# Fitting a minibinder to a prolyl hydroxylase domain

A surface that mixes charged, hydroxyl-bearing and greasy side chains poses a chemical problem: a binder must cover nonpolar atoms without leaving polar groups stripped of water and unpaired. Here that surface belongs to a prolyl 3,4-dihydroxylase TPA1/OFD1 N-terminal domain-containing protein from Pseudomonadota.

Target sequence: MTATFVCNARQEPFPHATATSPLPSGLCGALLDWFEADAPWKLRIASFYEQWEMHLDAAALPLHVRSIVSHEVVADLSTGLLLPIGAQSPMLTEVTAHKLIPGQTIRIHNDHLQDGESHRILVQLNRGWSDAQGGLLMLFGSATASDVRRIVRPLHNSSFAFEISPRSFHAVSTIASGERYTLVYSFRDAERT

Starting binder, 63 residues: MEDEELERLRRLRLERDGDEEDVEEAFEAFKKMLKDSGDDYSDDEKYTIFQAALSLILEMNDE

Folding the sequences together gives this model.
Amino acid sequence: MTATFVCNARQEPFPHATATSPLPSGLCGALLDWFEADAPWKLRIASFYEQWEMHLDAAALPLHVRSIVSHEVVADLSTGLLLPIGAQSPMLTEVTAHKLIPGQTIRIHNDHLQDGESHRILVQLNRGWSDAQGGLLMLFGSATASDVRRIVRPLHNSSFAFEISPRSFHAVSTIASGERYTLVYSFRDAERT
Amino acid sequence: MEDEELERLRRLRLERDGDEEDVEEAFEAFKKMLKDSGDDYSDDEKYTIFQAALSLILEMNDE
């Protein structure tokens, strides 16, 4: 059942990796069905973003998609995406889901707080995404919005993973249409130096 | 071709927004990103990426 996937790891503008199809397609489809129909989204408004969120643990998930938080899936994702960018002993701390709808954006930020989160893995879920819909993940070389260095498209069952640091500046451009669903795995690397 | 499409997008944005400094800043950021990325972008993708960069710059200035 374990699938090996290939990632593309880069060190600039900050350590990050991308991958195509890191999760089984049937699992992605089932999770997306739940996100669109029955999931209990709650609106969060914060200083640099507004988005719909929920915390995902085994009790919150329908039985048929519960494997997204299983040890096996989490270990495959962290081995495939975090070790290639320099993580040493990443430990899962939280799984969440995010939804952005038209008009919502995430302004430039680095996620670096005194909360100990060191790495994050994102998996995008949708029914097909065009660039005209917005919601592009933008990576920056500094806190200055004009210092854009990379654009990452939120393609279905694609993943973006990165090291959270004072330099990990990124944003999500405004959604023009559709719903941008993101599955989020948060990690702490106890061996980070 | 690519240069012509970029200049067309720049002119459309100047006409619409009127803030020459911010539009030029977004245009230079967009050109630098295309030059450095090694990625291949369609004309629709270029338009969308430029608009995204400009929106972020304008939103930061509106604080």

All structures and binding effects described here are computed, and none has been tested experimentally. Each mutant is built on and compared with the working design, the best so far. Initially that is the starting binder, which the modeling cannot place reliably on the target.

## 1. Glu25Tyr + Met33Trp

This mutant ranks lower than the starting binder. Both changes put aromatic rings on the binder's second helix, but neither version docks convincingly, so there are no contacts to explain the difference.

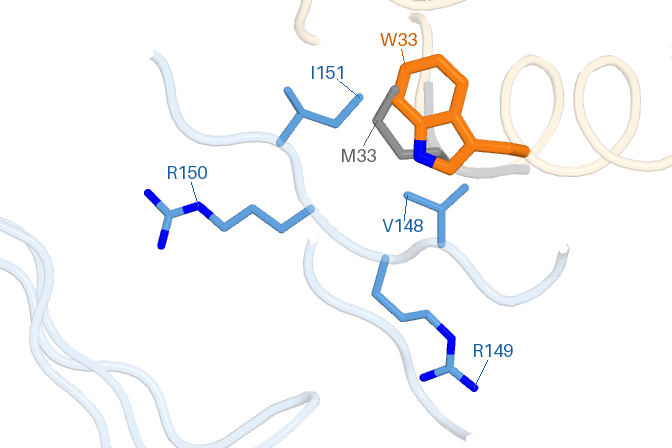
Met33Trp near target Val148, Arg149, Arg150 and Ile151, with the old side chain gray, the new one orange and target residues blue. These views use one predicted model apiece and draw its polar contacts as dashes; the text counts only contacts that most of the models share.

## 2. Leu56Met + Met60Gln

The pair gives a better predicted binder and becomes the working design. A credible pose now appears. On the binder's third helix, Met56 rests against target Met138 and Ala171, while Gln60 hydrogen-bonds to the backbone of target Ala143 and Ala145 and lies against Thr144 and Ala145. Flexible methionine plausibly suits the nonpolar patch, and an amide can satisfy exposed loop backbone, though their contributions cannot be separated.

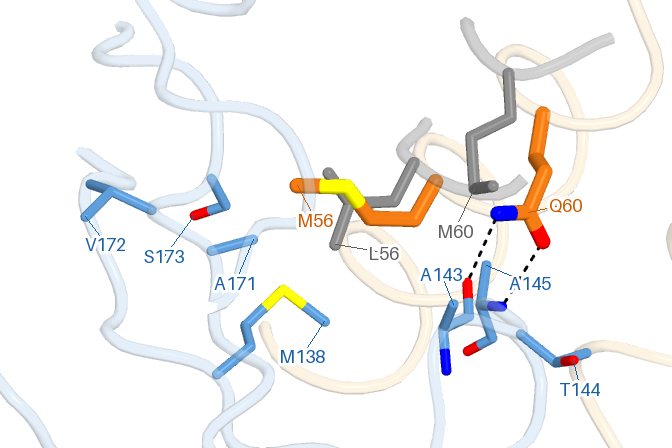
Leu56Met + Met60Gln with target Met138, Ala143 to Ala145 and Ala171 to Ser173.

## 3. Glu25Phe + Asp44Pro

The mutant ranks lower and is dropped. Binder Glu25 hydrogen-bonds to target Ser146, whereas phenylalanine can only lean on it. Position 44 has no lasting target contact either way, although proline could disturb the third helix. Binder Glu59 also loses its salt bridge to target Arg107.

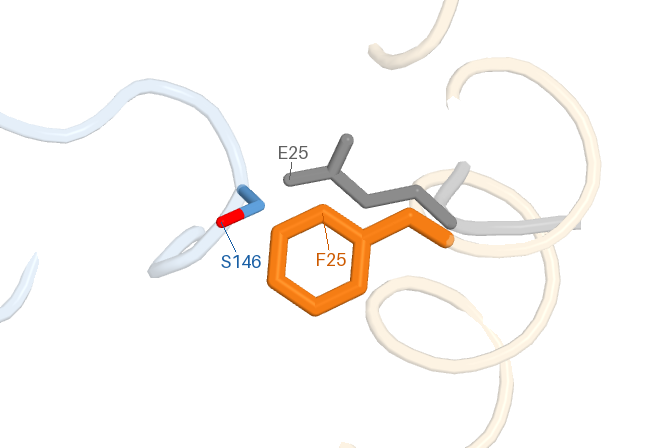
Glu25Phe beside target Ser146.

## 4. Ala29Gly + Gln60Glu

These changes make a poorer predicted binder. Without its methyl group, binder position 29 only grazes target Ser146 and Val148. Glu60 keeps the backbone hydrogen bond to target Ala145 but loses the one to Ala143, perhaps because a carboxylate cannot donate as an amide does. The backbone hydrogen bond from binder Ser37 to target Arg10 also disappears.

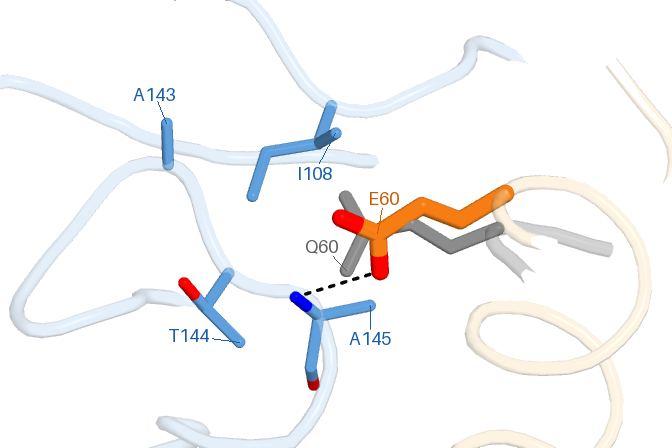
Gln60Glu with target Ile108, Ala143, Thr144 and Ala145.

## 5. Ser55Glu

Ser55Glu ranks higher and is carried forward. The serine has no consistent partner, and the longer glutamate just reaches target Thr174. Target Arg107 trades its salt bridge with binder Glu59 for one with Glu63, and binder Lys32 no longer sits near the like-charged target Arg149. The gain belongs to this one change, but may arise partly through those indirect adjustments.

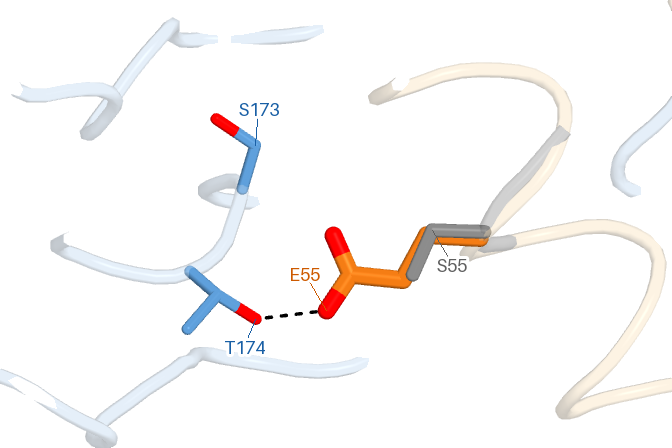
Ser55Glu near target Ser173 and Thr174.

## 6. Arg8Ile + Asp39Phe

The result is a far poorer predicted binder, with no dependable pose. Arg8, on the binder's first helix, has no regular target contact. Asp39, in a binder loop, forms salt bridges with target Arg10 and Arg150. Replacing a negative charge between two arginines with a hydrophobic ring is the likelier cause.

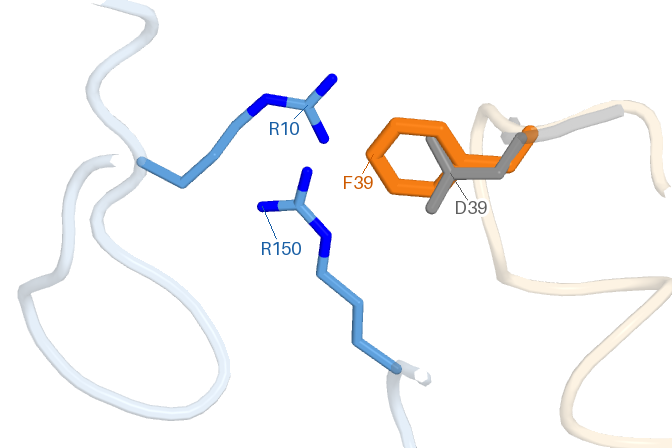
Asp39Phe with target Arg10 and Arg150.

## 7. Glu2Val + Ala52Ser

This combination ranks lower. Binder position 2 stays out of contact, and Ser52 sits against target Met138 as alanine does, possibly placing a hydroxyl where a nonpolar group fits better. Binder Lys32 also returns to the vicinity of target Arg149, and Glu63 loses its bridge to target Arg107.

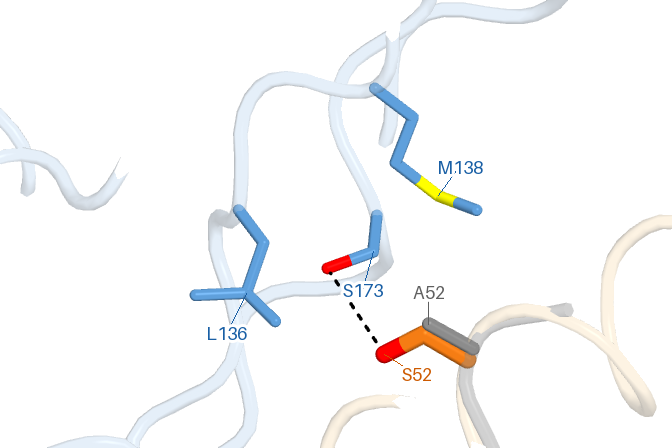
Ala52Ser with target Leu136, Met138 and Ser173.

## 8. Leu9Lys

Leu9Lys is a poorer predicted binder. Neither side chain engages the target consistently, so contacts do not explain the result. The leucine may help the first helix pack within the binder.

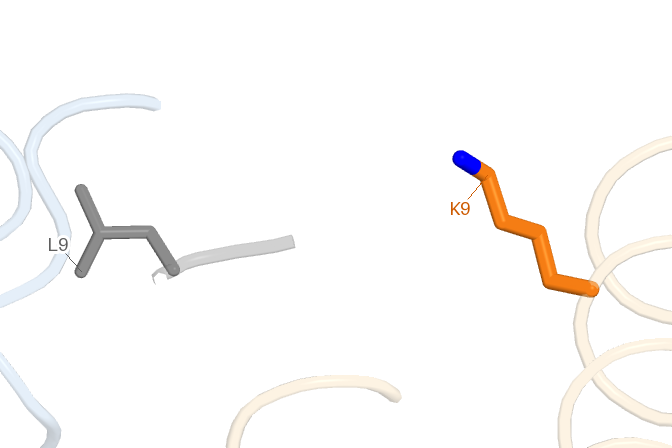
Leu9Lys, with the old binder laid onto the new pose and no target residue close enough to draw.

## 9. Glu2Pro + Glu45Asp

The mutant ranks below the working design. Position 2 again contacts nothing steadily. Binder Glu45 has mixed surroundings, with a salt bridge to target Arg153 but the like-charged target Asp131 nearby. Aspartate keeps both while losing the packing against Arg153, and binder Lys32 again approaches target Arg149. These costs may outweigh new hydrogen bonds from binder Thr48 to target Asp131 and from Glu55 to the target's Thr174 backbone.

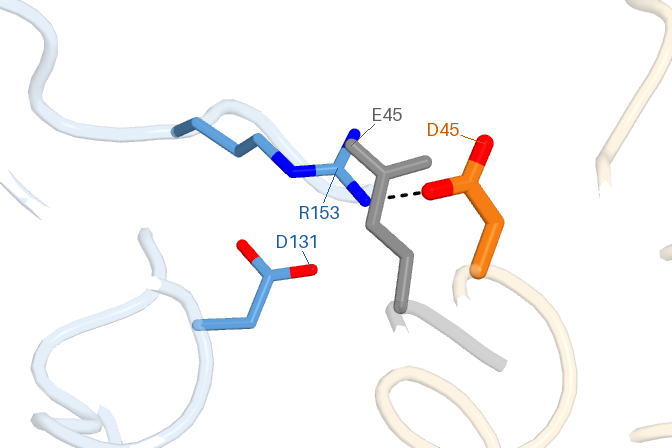
Glu45Asp with target Asp131 and Arg153.

## 10. Asp39Ser + Thr48Glu

This mutant ranks far lower. Ser39 merely brushes target Arg10, giving up both salt bridges, while Glu48 takes threonine's place against target Asp131, bringing acid next to acid. The pose shifts, and binder Ser37 loses its bond to target Arg10. Either change could be responsible.

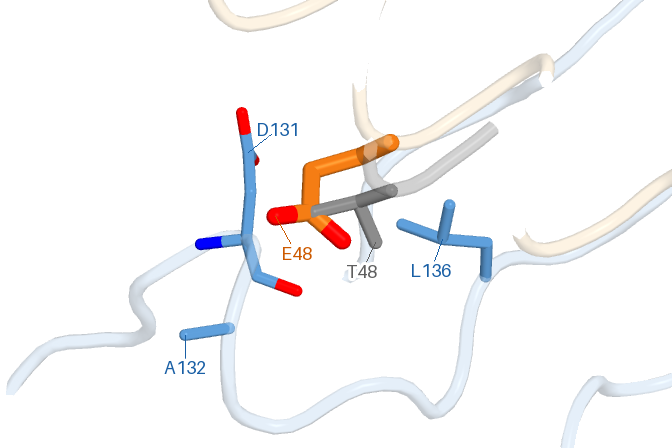
Thr48Glu with target Asp131, Ala132 and Leu136.

## 11. Glu2Leu + Gln60Tyr

A much poorer predicted binder results, and it cannot be placed reliably. Since binder Glu2 has no stable target contact, suspicion falls on position 60. A bulky tyrosine probably cannot reproduce glutamine's two hydrogen bonds to the target loop's backbone.

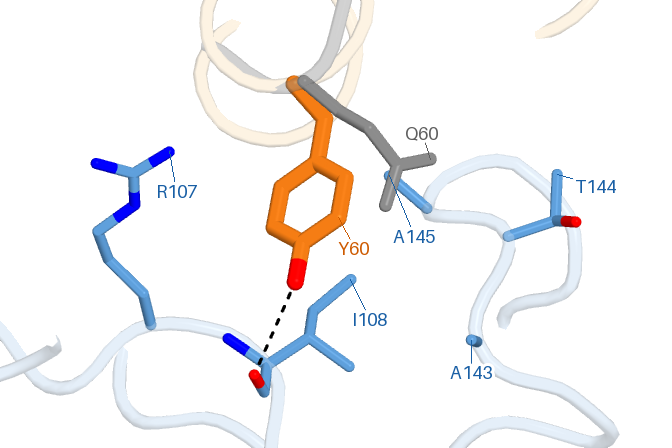
Gln60Tyr with target Arg107, Ile108 and Ala143 to Ala145.

## 12. Lys32Arg + Glu45Gln

The pair ranks higher, and both changes enter the working design. Arg32 hydrogen-bonds to the backbone of target Ser146, where lysine has no steady partner. Gln45 gives up the salt bridge to target Arg153 but replaces the repulsion from target Asp131 with a hydrogen bond. A neutral amide seems well suited to sitting between opposite charges, though either change may supply the gain.

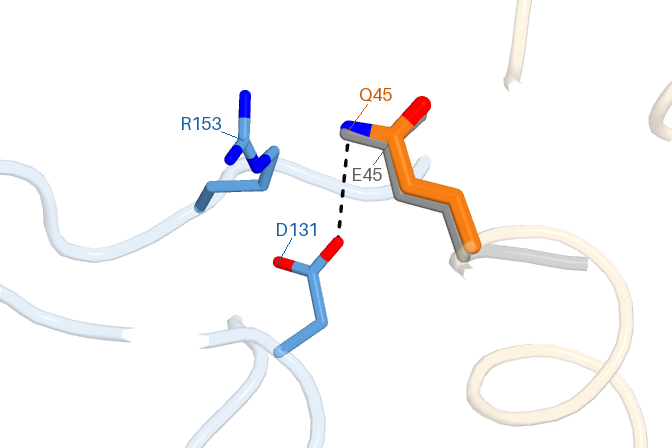
Glu45Gln with target Asp131 and Arg153.

## 13. Asp39Glu + Glu59Asp

The mutant ranks about level, so the working design stays. Asp59 retains the salt bridge that Glu59 has re-formed with target Arg107, with less packing. Glu39 loses both bridges and only skims target Arg10, and binder Ser37 loses its bond there. That this costs so little suggests negative charge at position 39 may matter more than exact pairing.

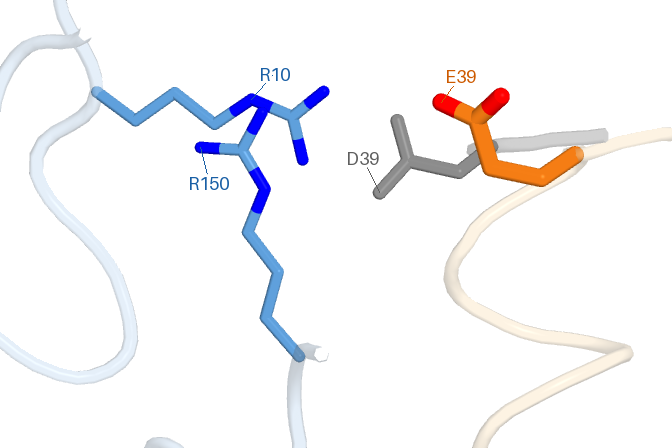
Asp39Glu near target Arg10 and Arg150.

## 14. Glu25His + Gln45Trp

These changes give a far poorer predicted binder. His25 preserves glutamate's hydrogen bond and packing with target Ser146. Trp45 spreads over target Asp131, Leu136, Ile151 and Arg153 but loses the hydrogen bond to Asp131. Covering charged groups without pairing them may cost more than the extra contact earns.

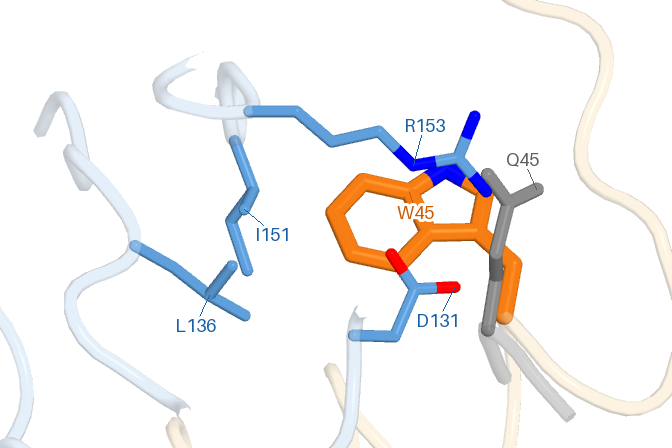
Gln45Trp with target Asp131, Leu136, Ile151 and Arg153.

## 15. Ser37Pro + Ala53Ser

The mutant ranks lower. Pro37 loses serine's backbone hydrogen bond to target Arg10, possibly because its ring distorts the second helix. Ser53 remains at the fringe of target Met138 and also grazes Val148, offering a hydroxyl to two nonpolar side chains.

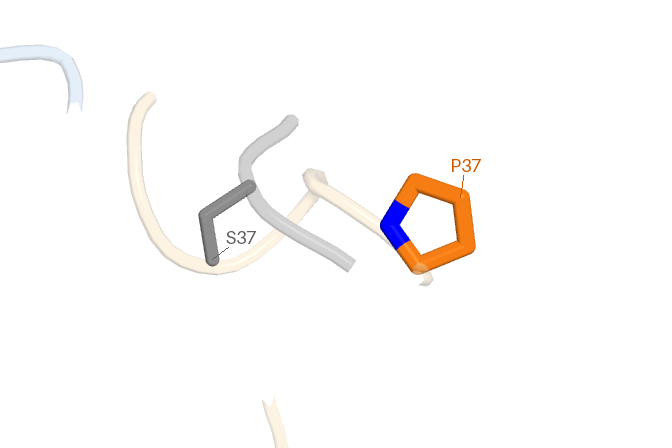
Ser37Pro, with the old binder laid onto the new pose and no target residue near enough to show.

## 16. Met33Ser + Glu55Leu

This is a much poorer predicted binder, lacking a trustworthy pose. Binder Met33 lies along target Val148, Arg149, Arg150 and Ile151, a stretch serine is too short to cover. Leucine cannot make the side-chain hydrogen bond that Glu55 by now forms with target Thr174. Both losses could contribute.

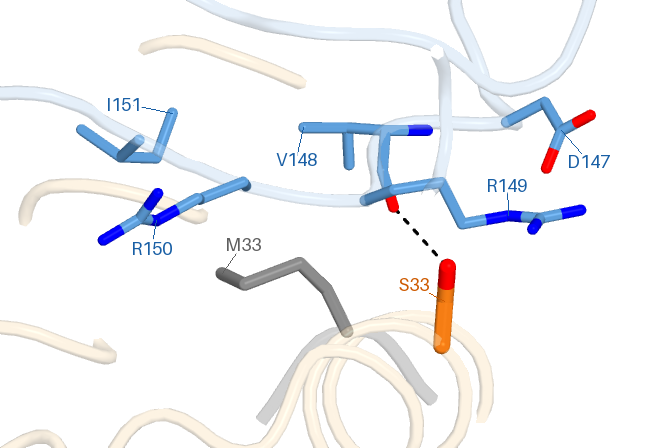
Met33Ser beside target Asp147 to Ile151.

## 17. Arg32Leu + Asp39Met

The mutant ranks far lower, and the pose becomes uncertain. Nonpolar side chains replace both binder Arg32, which bonds to the target's Ser146 backbone, and Asp39, which bridges target Arg10 and Arg150. Every mutant lacking an acid at position 39 fares badly, although each carries a second change.

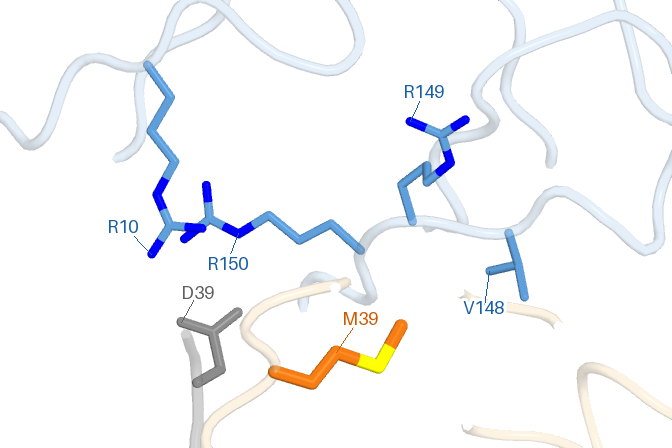
Asp39Met with target Arg10, Val148, Arg149 and Arg150.

## 18. Thr48Ala + Ile49Met

The pair is a better predicted binder and is kept. Ala48 still contacts target Asp131, with a smaller side chain. Met49 keeps isoleucine's contact with target Ile151 and extends to Arg153, whose long stem offers nonpolar surface. Binder Glu55 also settles against target Thr174 and bonds to its backbone. Together these suggest a closer fit of the third helix.

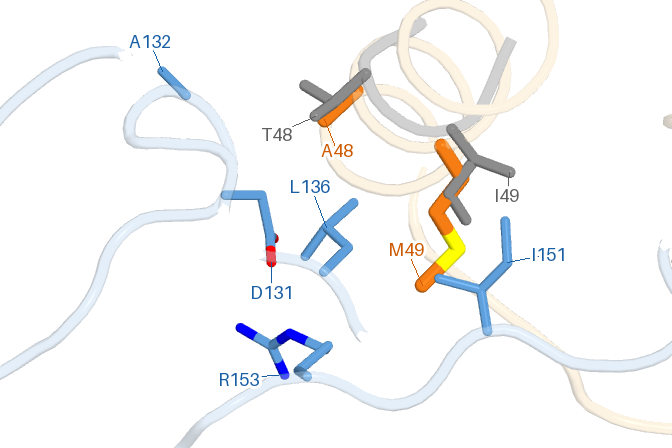
Thr48Ala + Ile49Met with target Asp131, Ala132, Leu136, Ile151 and Arg153.

## What this target wants from a binder

The best design carries Lys32Arg + Glu45Gln + Thr48Ala + Ile49Met + Ser55Glu + Leu56Met + Met60Gln. It ranks far higher than the start and has a confidently predicted interface.

Final sequence: MEDEELERLRRLRLERDGDEEDVEEAFEAFKRMLKDSGDDYSDDQKYAMFQAALEMILEQNDE

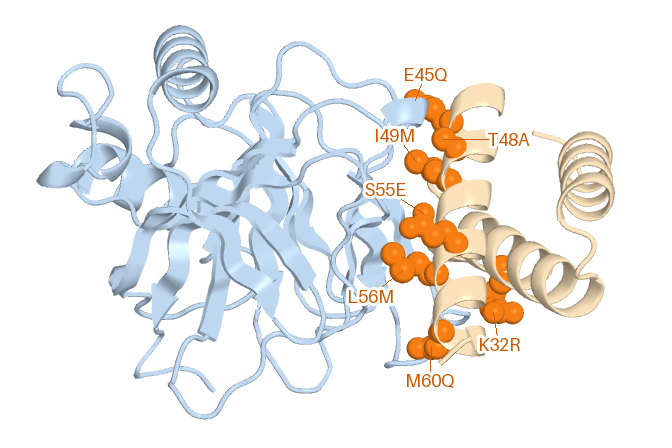
The final complex, with the target pale blue, the binder pale orange and side chains that differ from the start as orange spheres.

The predictions favor flexible nonpolar side chains along the target's strands: binder Met33 on target Val148 to Ile151, Met49 on Ile151 and Arg153, and Met56 on Met138, Ala171 and Ser173. Small binder alanines at 29, 48 and 52 fit against target Ser146, Asp131 and Met138, respectively, and binder Ile57 covers target Ala145 and Ser146.

Around these, the models favor matched polar groups. Binder position 39 takes an acid facing target Arg10 and Arg150, position 45 a neutral amide near target Asp131 and Arg153, and position 55 a glutamate that bonds to target Thr174. The target's backbone is a partner too, with binder Gln60 bonding to Ala143 and Ala145, Arg32 to Ser146, and Tyr41 to Ile151.

Most changes come in pairs, so the warnings are inferences. The predictions argue against removing the charge at binder position 39, placing acids beside target Asp131, putting large aromatics at binder positions 45 or 60, shortening Met33, or introducing proline at 37. Even binder Leu9, with no steady target contact, appears worth keeping.